The target is the HTH-type transcriptional regulator CzcR of the Bacillus cereus group.

Target sequence: MNVFDFKVFTYVARLNSISLAAKELHMTQPAITHIINKLEKRYAITLFDRSRQGTILTENGKEFLVGVNRLLMEYEKLEETAFQLKNKSLYKIVLYKLN

Starting antibody Fv, numbered sequentially along each chain: VH: QVQLQQSGAELVKPGASVKLSCKASGYNFTKYNIYWVKQRPGQGLEWIGEIDASDGDTNFNEKFKSKATLTVDKSSSTAYMQLSSLTSEDSAVYYCTRMSPYSYWGQGTLVTVSA VL: DIQMTQSPASLSVSVGETVTITCRASENINYFLAWYQQKQGKSPQLLVYAADKLADGVPSRFSGSGSGTQYSLKINSLQSEDFGSYYCQHYQGRSITFGGGTKLEIK

Modelled complex:
């Protein structure tokens, strides 16, 4: 289980479509289906129903989305922090070499 | 310190085209989409479209699909929007923005279409 | 496309009052809703995302709520720096729509 699996969940939830989520994430539909199945098995809940309007969040799926949004926000904060720290290190290296 | 720095104001004639720029810094440019938003004087916000900075794939508000062209230059971390066949209806402030995970907005570019 | 109906269009209120701004979506948007503040001559700034999550640095007197098609932004104990325009915005599906805006003015 990795953080990317939760990102896949939010794309399916927002787009109401495994095929559109696959397009947006540059993935195959079977790969997305596998990730959704893995999440549902791990937490023993049904996150999506199939309907005439596509792949739709269940009521449990809506509550799960609240937690996932929080998780992903903190993960992205960490990613931006790491990016900024890497760039600061590169500037220090360049300055030492020029001096 | 994420920044989106937009190009300066444009004064253009009807029928012309204009190309606006949006230079990103402080984050991994290819990881997030760039969105473009129109605001006419004293009016609300309208979404124009978005571009995936990694591969240039676009998604437009149908209203703007024939008006706007979106591109990116990954080597300079810059997004561009070209507006074609300008009319007075196109006179507005245009914003670029990254909406996720934090919302960052450029300062806006004023486009004035005047005969 | 999903339509967003924002109300009221304008409010004239005093410092210290509590205000509520509402947005109604034409379809279920599943908490994929944000609120923005725009002060005169400035770019919009995010206040709330995912319907009820405050953006970093936003004062706790702001709160978002709602589900399905009905969402609200509440400002408790209004401060002088809170005057300006407010916009809701959905991001459900492939489209983005802003509400018409609410201009919040000093009475």
């Amino acid at each position: 289980m990795n953080v990317f699996d939760f990102k896949v969940f939010t794309y399916v939830a927002r787009l109401n479509s495994i095929s559109l989520a696959a397009k947006e994430l540059h993935m195959t539909q079977p790969a997305i289906t596998h990730i959704i199945n893995k999440l549902e098995k791990r937490y023993a809940i049904t996150l999506f129903d199939r309907s005439r309007q596509g792949t739709i969040l269940t009521e449990n799926g809506k509550e799960f989305l609240v937690g996932v949004n929080r998780l992903l926000m903190e993960y992205e904060k960490l990613e931006e922090t790491a990016f900024q720290l890497k760039n600061k290190s590169l500037y220090k290296i360049v300055l030492y070499k020029l001096n | 310190q994420v920044q989106l720095q937009q190009s300066g104001a444009e004064l253009v004639k009807p029928g012309a085209s204009v190309k606006l720029s949006c230079k990103a810094s402080g984050y991994n440019f290819t990881k997030y989409n760039i969105y473009w938003v129109k605001q006419r004087p004293g009016q609300g916000l309208e979404w124009i479209g978005e571009i995936d900075a990694s591969d240039g794939d676009t998604n437009f508000n149908e209203k703007f699909k024939s008006k706007a062209t979106l591109t990116v230059d990954k080597s300079s971390s810059t997004a561009y929007m070209q507006l074609s066949s300008l009319t007075s209806e196109d006179s507005a402030v245009y914003y670029c923005t990254r909406m996720s995970p934090y919302s960052y907005w450029g300062q806006g570019t004023l486009v004035t279409v005047s005969a | 496309d999903i339509q967003m109906t924002q109300s009221p269009a304008s409010l004239s209120v005093s410092v210290g009052e509590t205000v509520t701004i509402t947005c109604r979506a034409s379809e279920n948007i599943n908490y994929f809703l944000a609120w923005y503040q725009q002060k005169q001559g400035k770019s919009p700034q995010l206040l709330v995302y995912a319907a009820d999550k405050l953006a970093d640095g936003v004062p706790s007197r702001f709160s978002g709520s709602g589900s399905g098609t009905q969402y609200s932004l509440k400002i408790n104990s209004l401060q002088s720096e809170d005057f300006g325009s407010y916009y809701c915005q959905h991001y459900q599906g492939r489209s983005i729509t802003f509400g018409g805006g609410t201009k919040l003015e000093i009475k």

All structures and binding outcomes described here are computational predictions, not measurements.

Step 1 introduces VL K53N in CDR-L2. The starting design cannot be placed reliably on CzcR, so the lysine has no assignable contacts. Predicted affinity rises sharply, and the variant becomes the baseline. VL Asn53 lies against target Arg70 and forms a hydrogen bond with it. A lysine here would probably be repelled by that arginine, whereas a short, neutral amide can approach it and accept a hydrogen bond.

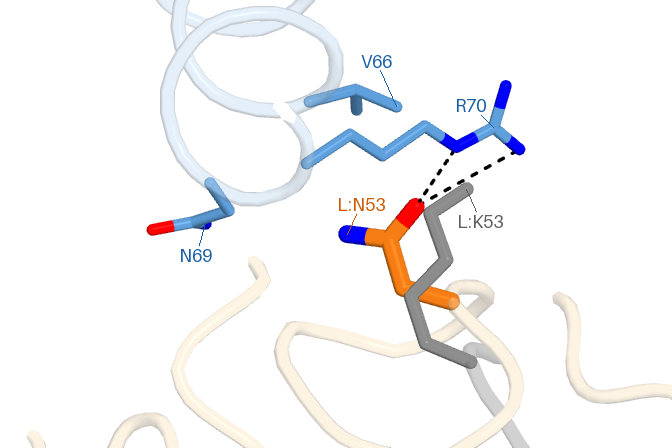
VL K53N near target Val66, Asn69 and Arg70, with the old side chain in gray, the new one in orange and target residues in blue. These views use one predicted model apiece and draw its polar contacts as dashes; a bond that most other predictions lack is treated as absent in the text.

Step 2 combines VH Y102L + VL D52E. In CDR-H3, VH Tyr102 rests on target Met73, while in CDR-L2, VL Asp52 only grazes target Arg70. The pair is predicted to be beneficial and is carried forward. VH Leu102 contacts both Met73 and Glu76, VL Glu52 reaches Val66, and the backbone of VH Gly26 gains a hydrogen bond to Gln84. Leucine may fit the helical surface around the methionine more closely, and the longer acid may bridge a gap, but their contributions cannot be separated.

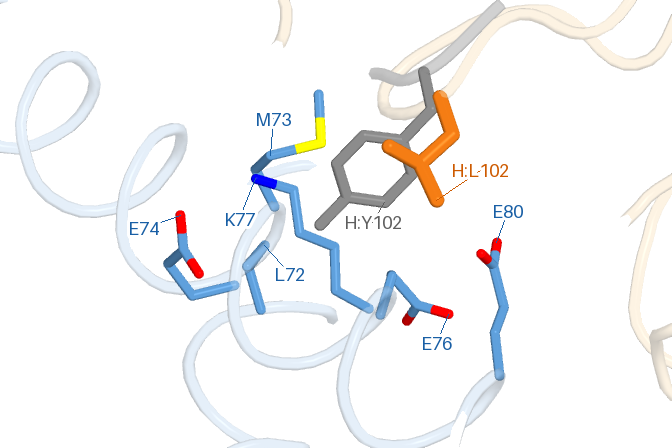
VH Y102L with target Leu72, Met73, Glu74, Glu76, Lys77 and Glu80.

In step 3, VL Y49V replaces a framework tyrosine that leans on target Met73. Predicted affinity increases, and the valine enters the baseline. It keeps the methionine contact, which VL Asn53 now shares, although VH Lys31 loses a salt bridge with target Glu76. The site may prefer a wholly nonpolar side chain, since a tyrosine hydroxyl is costly to bury without a partner.

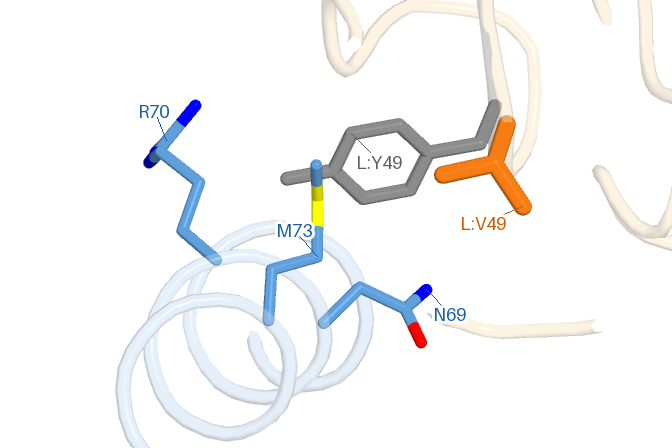
VL Y49V beside target Asn69, Arg70 and Met73.

Step 4 tests VH K31L + VL Y91F. VH Lys31 of CDR-H1 at this point forms a salt bridge with target Glu79, and VL Tyr91 of CDR-L3 lies against target Arg14. The variant ranks far worse and is discarded. VH Leu31 scarcely reaches Glu79, while VL Phe91 retains the arginine contact. Elsewhere, VH Arg98 gains a salt bridge with Glu76 and new hydrogen bonds reach Glu76 and Ala13, but contacts with His26, Val66 and Lys77 are lost. Removing a positive charge from an acidic stretch of the target is a plausible cause, though the missing tyrosine hydroxyl may also matter.

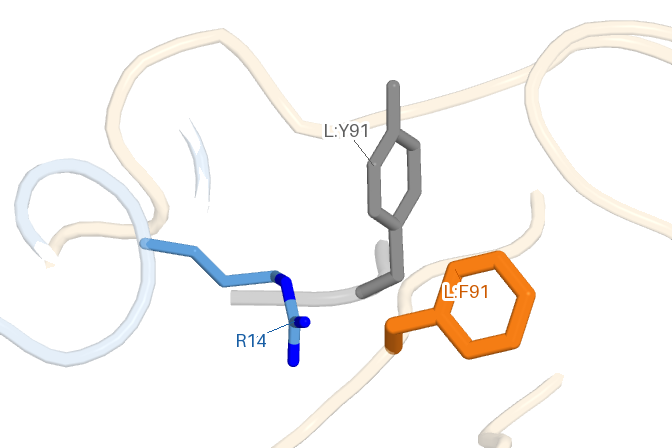
VL Y91F next to target Arg14.

Step 5 makes VH D55F + VL F32L. VH Asp55 in CDR-H2 is in marginal contact with target His26, and VL Phe32 in CDR-L1 covers target Ala13, Arg14 and Leu65. The combination is predicted to be neutral, so the baseline stands. VH Phe55 settles against His26, but the smaller VL Leu32 retains only Arg14, and several hydrogen bonds are exchanged nearby. A gain at one site may offset a loss at the other, or both may be minor.

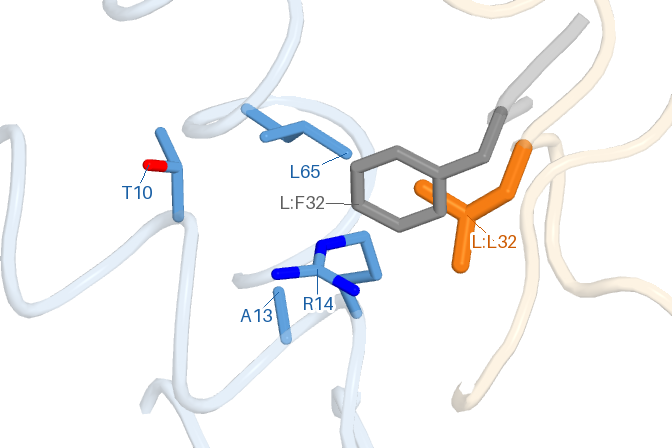
VL F32L with target Thr10, Ala13, Arg14 and Leu65.

In step 6, the replacements are VL V49F + Q92F. VL Val49 touches target Met73, and VL Gln92 of CDR-L3 hydrogen-bonds to the backbone of target Arg14. This pair is computed to be favorable, and both phenylalanines are kept. VL Phe49 spans Asn69 and Met73, restoring a ring without the original hydroxyl, while VL Phe92 lies across Arg14 and Asn16. VL Asn53 now contacts Val66 and bonds to its backbone, and VH Arg98 pairs with Glu76 as VH Tyr32 loses its hydrogen bond there. Broader contact through the rings probably outweighs the lost bonds, although neither replacement is tested alone.

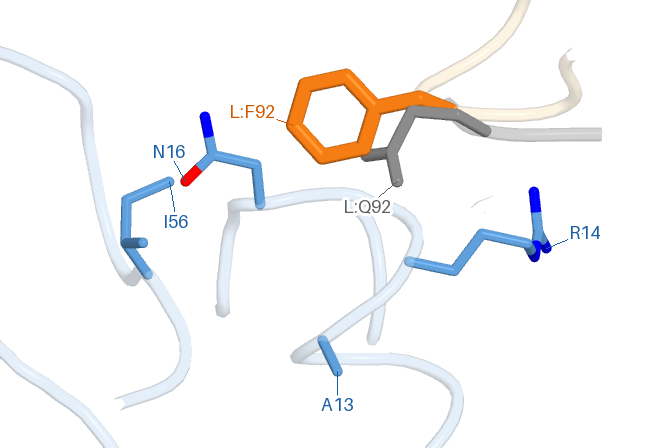
VL Q92F with target Ala13, Arg14, Asn16 and Ile56.

Step 7 examines VH D52Q + VL G93W. VH Asp52 of CDR-H2 just brushes target His26, while VL Gly93 of CDR-L3 uses its backbone to hydrogen-bond with target Arg14, including the arginine's main chain. Predicted affinity falls, and the pair is dropped. VH Gln52 and VH Asp55 both bond to His26, and VL Trp93 preserves the backbone bonds while adding contact with Leu15 and Leu20. VL Asn53 loses some contact with Val66, but the contacts overall do not explain the decline. The bulky indole may carry a steric cost, or the glutamine may be responsible.

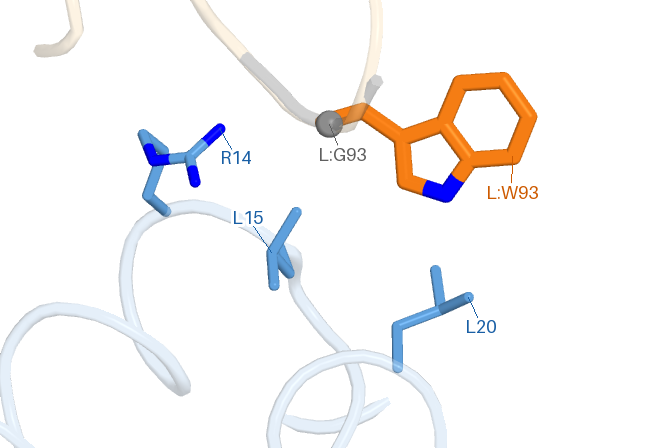
VL G93W near target Arg14, Leu15 and Leu20.

Step 8 introduces VH R98Y + VL N53R. VH Arg98 of CDR-H3 forms salt bridges with target Glu76 and Glu80. VL Asn53 nestles against target Val66 and Asn69, bonding to the backbone of the former and also to the latter. The pair is predicted to be strongly deleterious and is rejected. The model no longer finds a dependable binding orientation, so no new contacts can be assigned. Either replacement could be at fault: one removes a charge that complements the acidic helix, and the other returns a long cation to the vicinity of Arg70, as in the starting design.

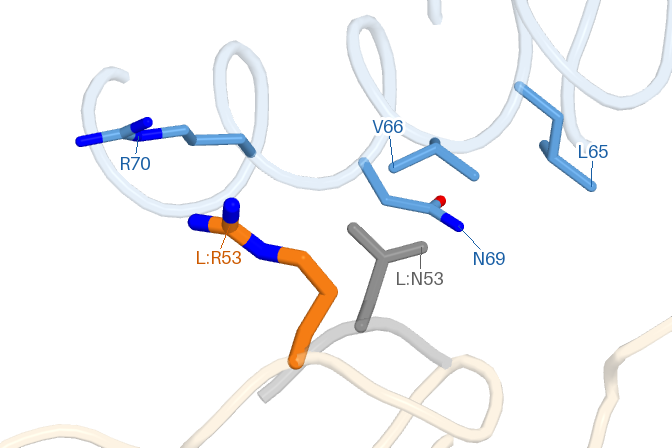
VL N53R with target Leu65, Val66, Asn69 and Arg70.

Step 9 pairs VL F32D + L54V. VL Phe32 sits over target Ala13, Arg14 and Leu65, whereas VL Leu54 of CDR-L2 makes only glancing contact with target Met73. Predicted affinity decreases, leaving the baseline in place. VL Asp32 hardly touches Arg14 and forms no salt bridge with it, and VL Val54 remains peripheral. Several neighboring contacts shift. The likelier cause is the small, charged aspartate on a partly nonpolar patch, which would fit the tolerance of leucine here in step 5.

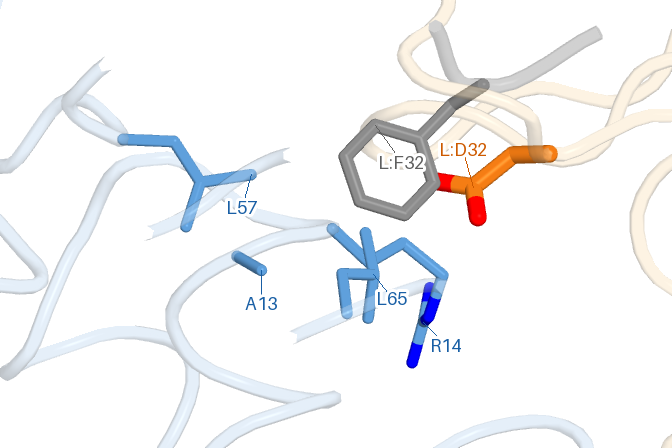
VL F32D with target Ala13, Arg14, Leu57 and Leu65.

In step 10, VH Y32N replaces a CDR-H1 tyrosine that rests against target Glu76. The variant ranks about the same and is not adopted. VH Asn32 makes no persistent contact with the target, and VL Asn53 loses some contact with Val66. The ring's contact with the glutamate therefore appears to contribute little.

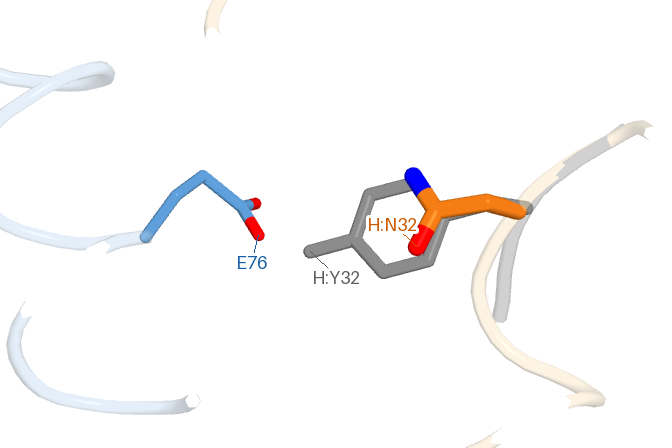
VH Y32N beside target Glu76.

Step 11 applies VL F49L to the framework residue spanning target Asn69 and Met73. Predicted affinity is essentially unchanged, and phenylalanine stays. VL Leu49 contacts only Met73. Together with step 3, this suggests that nonpolar contact with the methionine is what matters, and that neither aromaticity nor the reach to Asn69 is required.

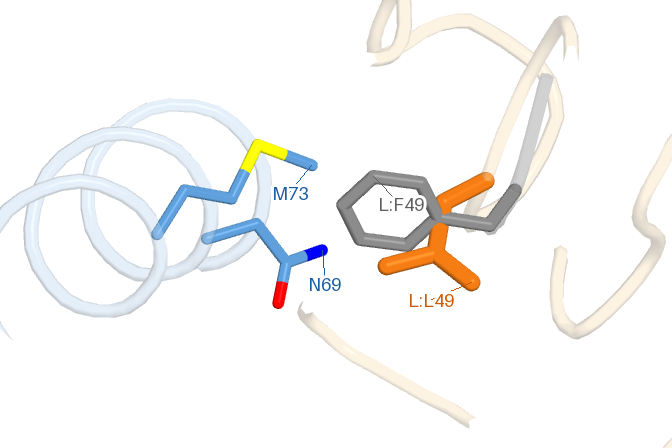
VL F49L beside target Asn69 and Met73.

Step 12 combines VH P101R + VL L54Y. VH Pro101 of CDR-H3 lies on target Met73 and Glu76, and VL Leu54 sits at the edge of Met73. The variant ranks better and becomes the baseline. VH Arg101 extends along Asn69, Leu72, Met73 and Glu76, hydrogen-bonds to Thr10 and Asn69, and forms a salt bridge with Glu76, which VH Arg98 gives up. VL Tyr54 is as peripheral as the leucine was. Although the replacements are not isolated, the contacts point to the arginine, whose aliphatic stem suits the nonpolar surface and whose guanidinium suits the surrounding polar groups.

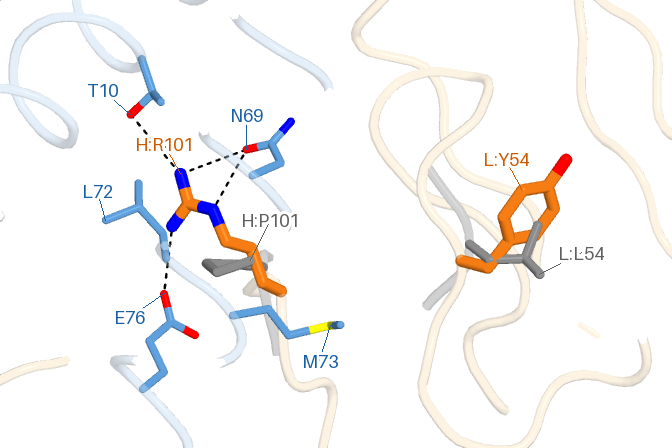
VH P101R + VL L54Y with target Thr10, Asn69, Leu72, Met73 and Glu76.

Step 13 tests VH N28Y + VL D56N. VH Asn28 in CDR-H1 contacts target Phe83, while VL Asp56 in CDR-L2 forms a salt bridge with target Lys77 but also lies near the like-charged Glu74. The pair is computed to be neutral and is set aside. VH Tyr28 covers Ala82 and Phe83, and VL Asn56 hydrogen-bonds to Lys77. VH gains polar contacts with Glu76 and Glu79 and loses others with Thr10 and Gln84. Neutralizing the aspartate removes both an attraction and a repulsion, which may roughly cancel.

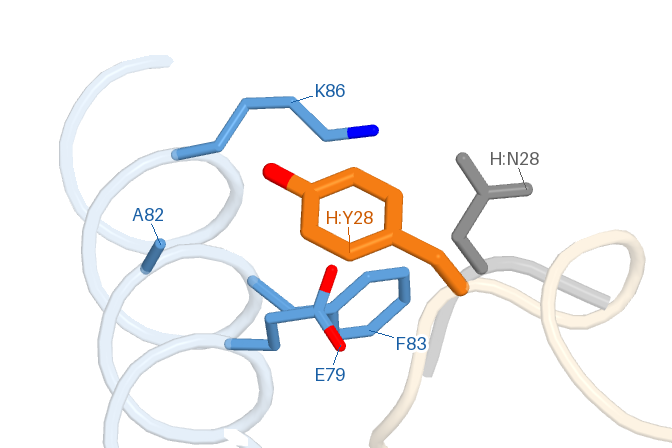
VH N28Y near target Glu79, Ala82, Phe83 and Lys86.

In step 14, VH S100N replaces a CDR-H3 serine that hydrogen-bonds to target Glu76. Predicted affinity holds level, and the serine is retained. VH Asn100 has no stable target contact, and VH Arg101 loses its bond to Thr10. Neither bond seems essential, perhaps because the arginine still engages Glu76.

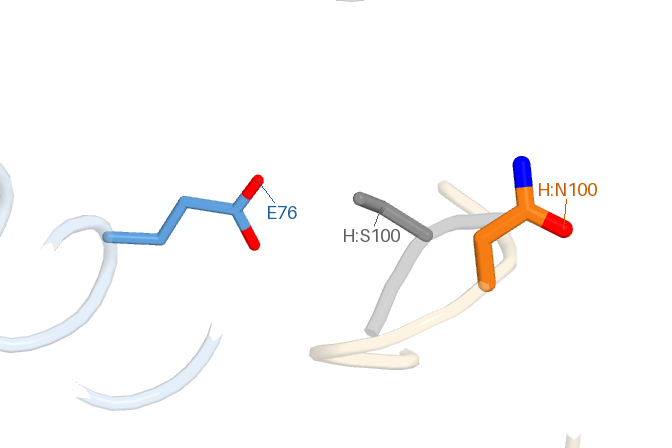
VH S100N beside target Glu76.

Step 15 makes VH G26R + VL D56S. The backbone of VH Gly26 in CDR-H1 bonds to target Gln84, and VL Asp56 lies between target Glu74 and its salt-bridge partner Lys77. The variant ranks neither better nor worse and is not kept. VH Arg26 preserves the backbone bond and adds side-chain contact with Gln84, while VL Ser56 hydrogen-bonds to Lys77. As in step 13, a neutral polar residue appears to serve as well as aspartate at this mixed-charge site.

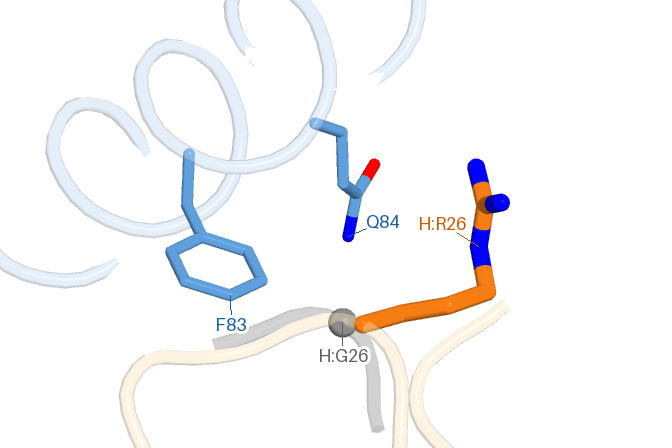
VH G26R near target Phe83 and Gln84.

Step 16 introduces VH Y27N + VL G93R. VH Tyr27 of CDR-H1 skims target Glu80 and Phe83, and VL Gly93 makes its backbone hydrogen bonds with target Arg14. The combination is predicted to be neutral, and the baseline is unchanged. VH Asn27 remains marginal, while VL Arg93 keeps the backbone bonds and adds a hydrogen bond to Asn16. Glycine is thus apparently not required, and a flexible side chain may be easier to accommodate than the tryptophan of step 7.

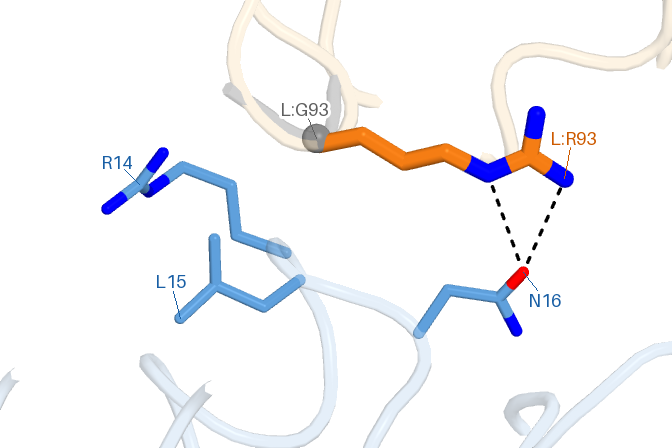
VL G93R near target Arg14, Leu15 and Asn16.

The best design overall is that of step 12, carrying VH P101R + Y102L and VL Y49F + D52E + K53N + L54Y + Q92F. It ranks far better than the start, and its interface is modelled with confidence.

Final design: VH: QVQLQQSGAELVKPGASVKLSCKASGYNFTKYNIYWVKQRPGQGLEWIGEIDASDGDTNFNEKFKSKATLTVDKSSSTAYMQLSSLTSEDSAVYYCTRMSRLSYWGQGTLVTVSA VL: DIQMTQSPASLSVSVGETVTITCRASENINYFLAWYQQKQGKSPQLLVFAAENYADGVPSRFSGSGSGTQYSLKINSLQSEDFGSYYCQHYFGRSITFGGGTKLEIK

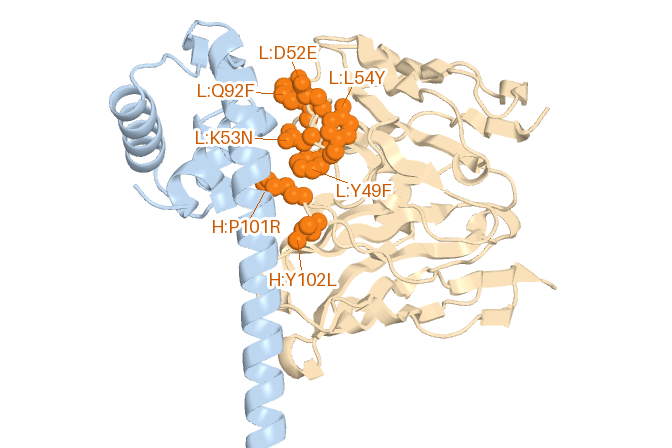
The whole final complex, with CzcR in pale blue, the Fv in pale orange and side chains that differ from the start as orange spheres.

The predictions favor a binder that follows the CzcR helix from Lys62 to Gln84 and also grips the region around Arg14. Target Met73 is the nonpolar center, best served by hydrophobic side chains: phenylalanine or leucine at VL 49, and leucine at VH 102. The adjacent Glu76 and Glu80 favor positive partners, supplied by VH Arg101 and VH Arg98. Near target Val66, Asn69 and Arg70, the clearest preference is for a short, neutral amide at VL 53, with VL Glu52 alongside pairing with Lys62. Around target Arg14, the favored arrangement has aromatic residues at VL 32, 91 and 92, with backbone hydrogen bonds from VL 93.

The main feature to avoid is a long cation at VL 53, and tyrosine at VL 49 is also disfavored. On the weaker evidence of paired replacements, the predictions discourage removing the positive charges at VH 31 and 98 or the hydroxyl of VL Tyr91, placing an acid at VL 32, and combining VL Trp93 with VH Gln52. The replacements tried at VH 26, 27, 28, 32 and 100 and at VL 56 leave predicted affinity about level, and added contacts at target His26, Phe83 or Gln84 bring no net computed gain in the combinations tested.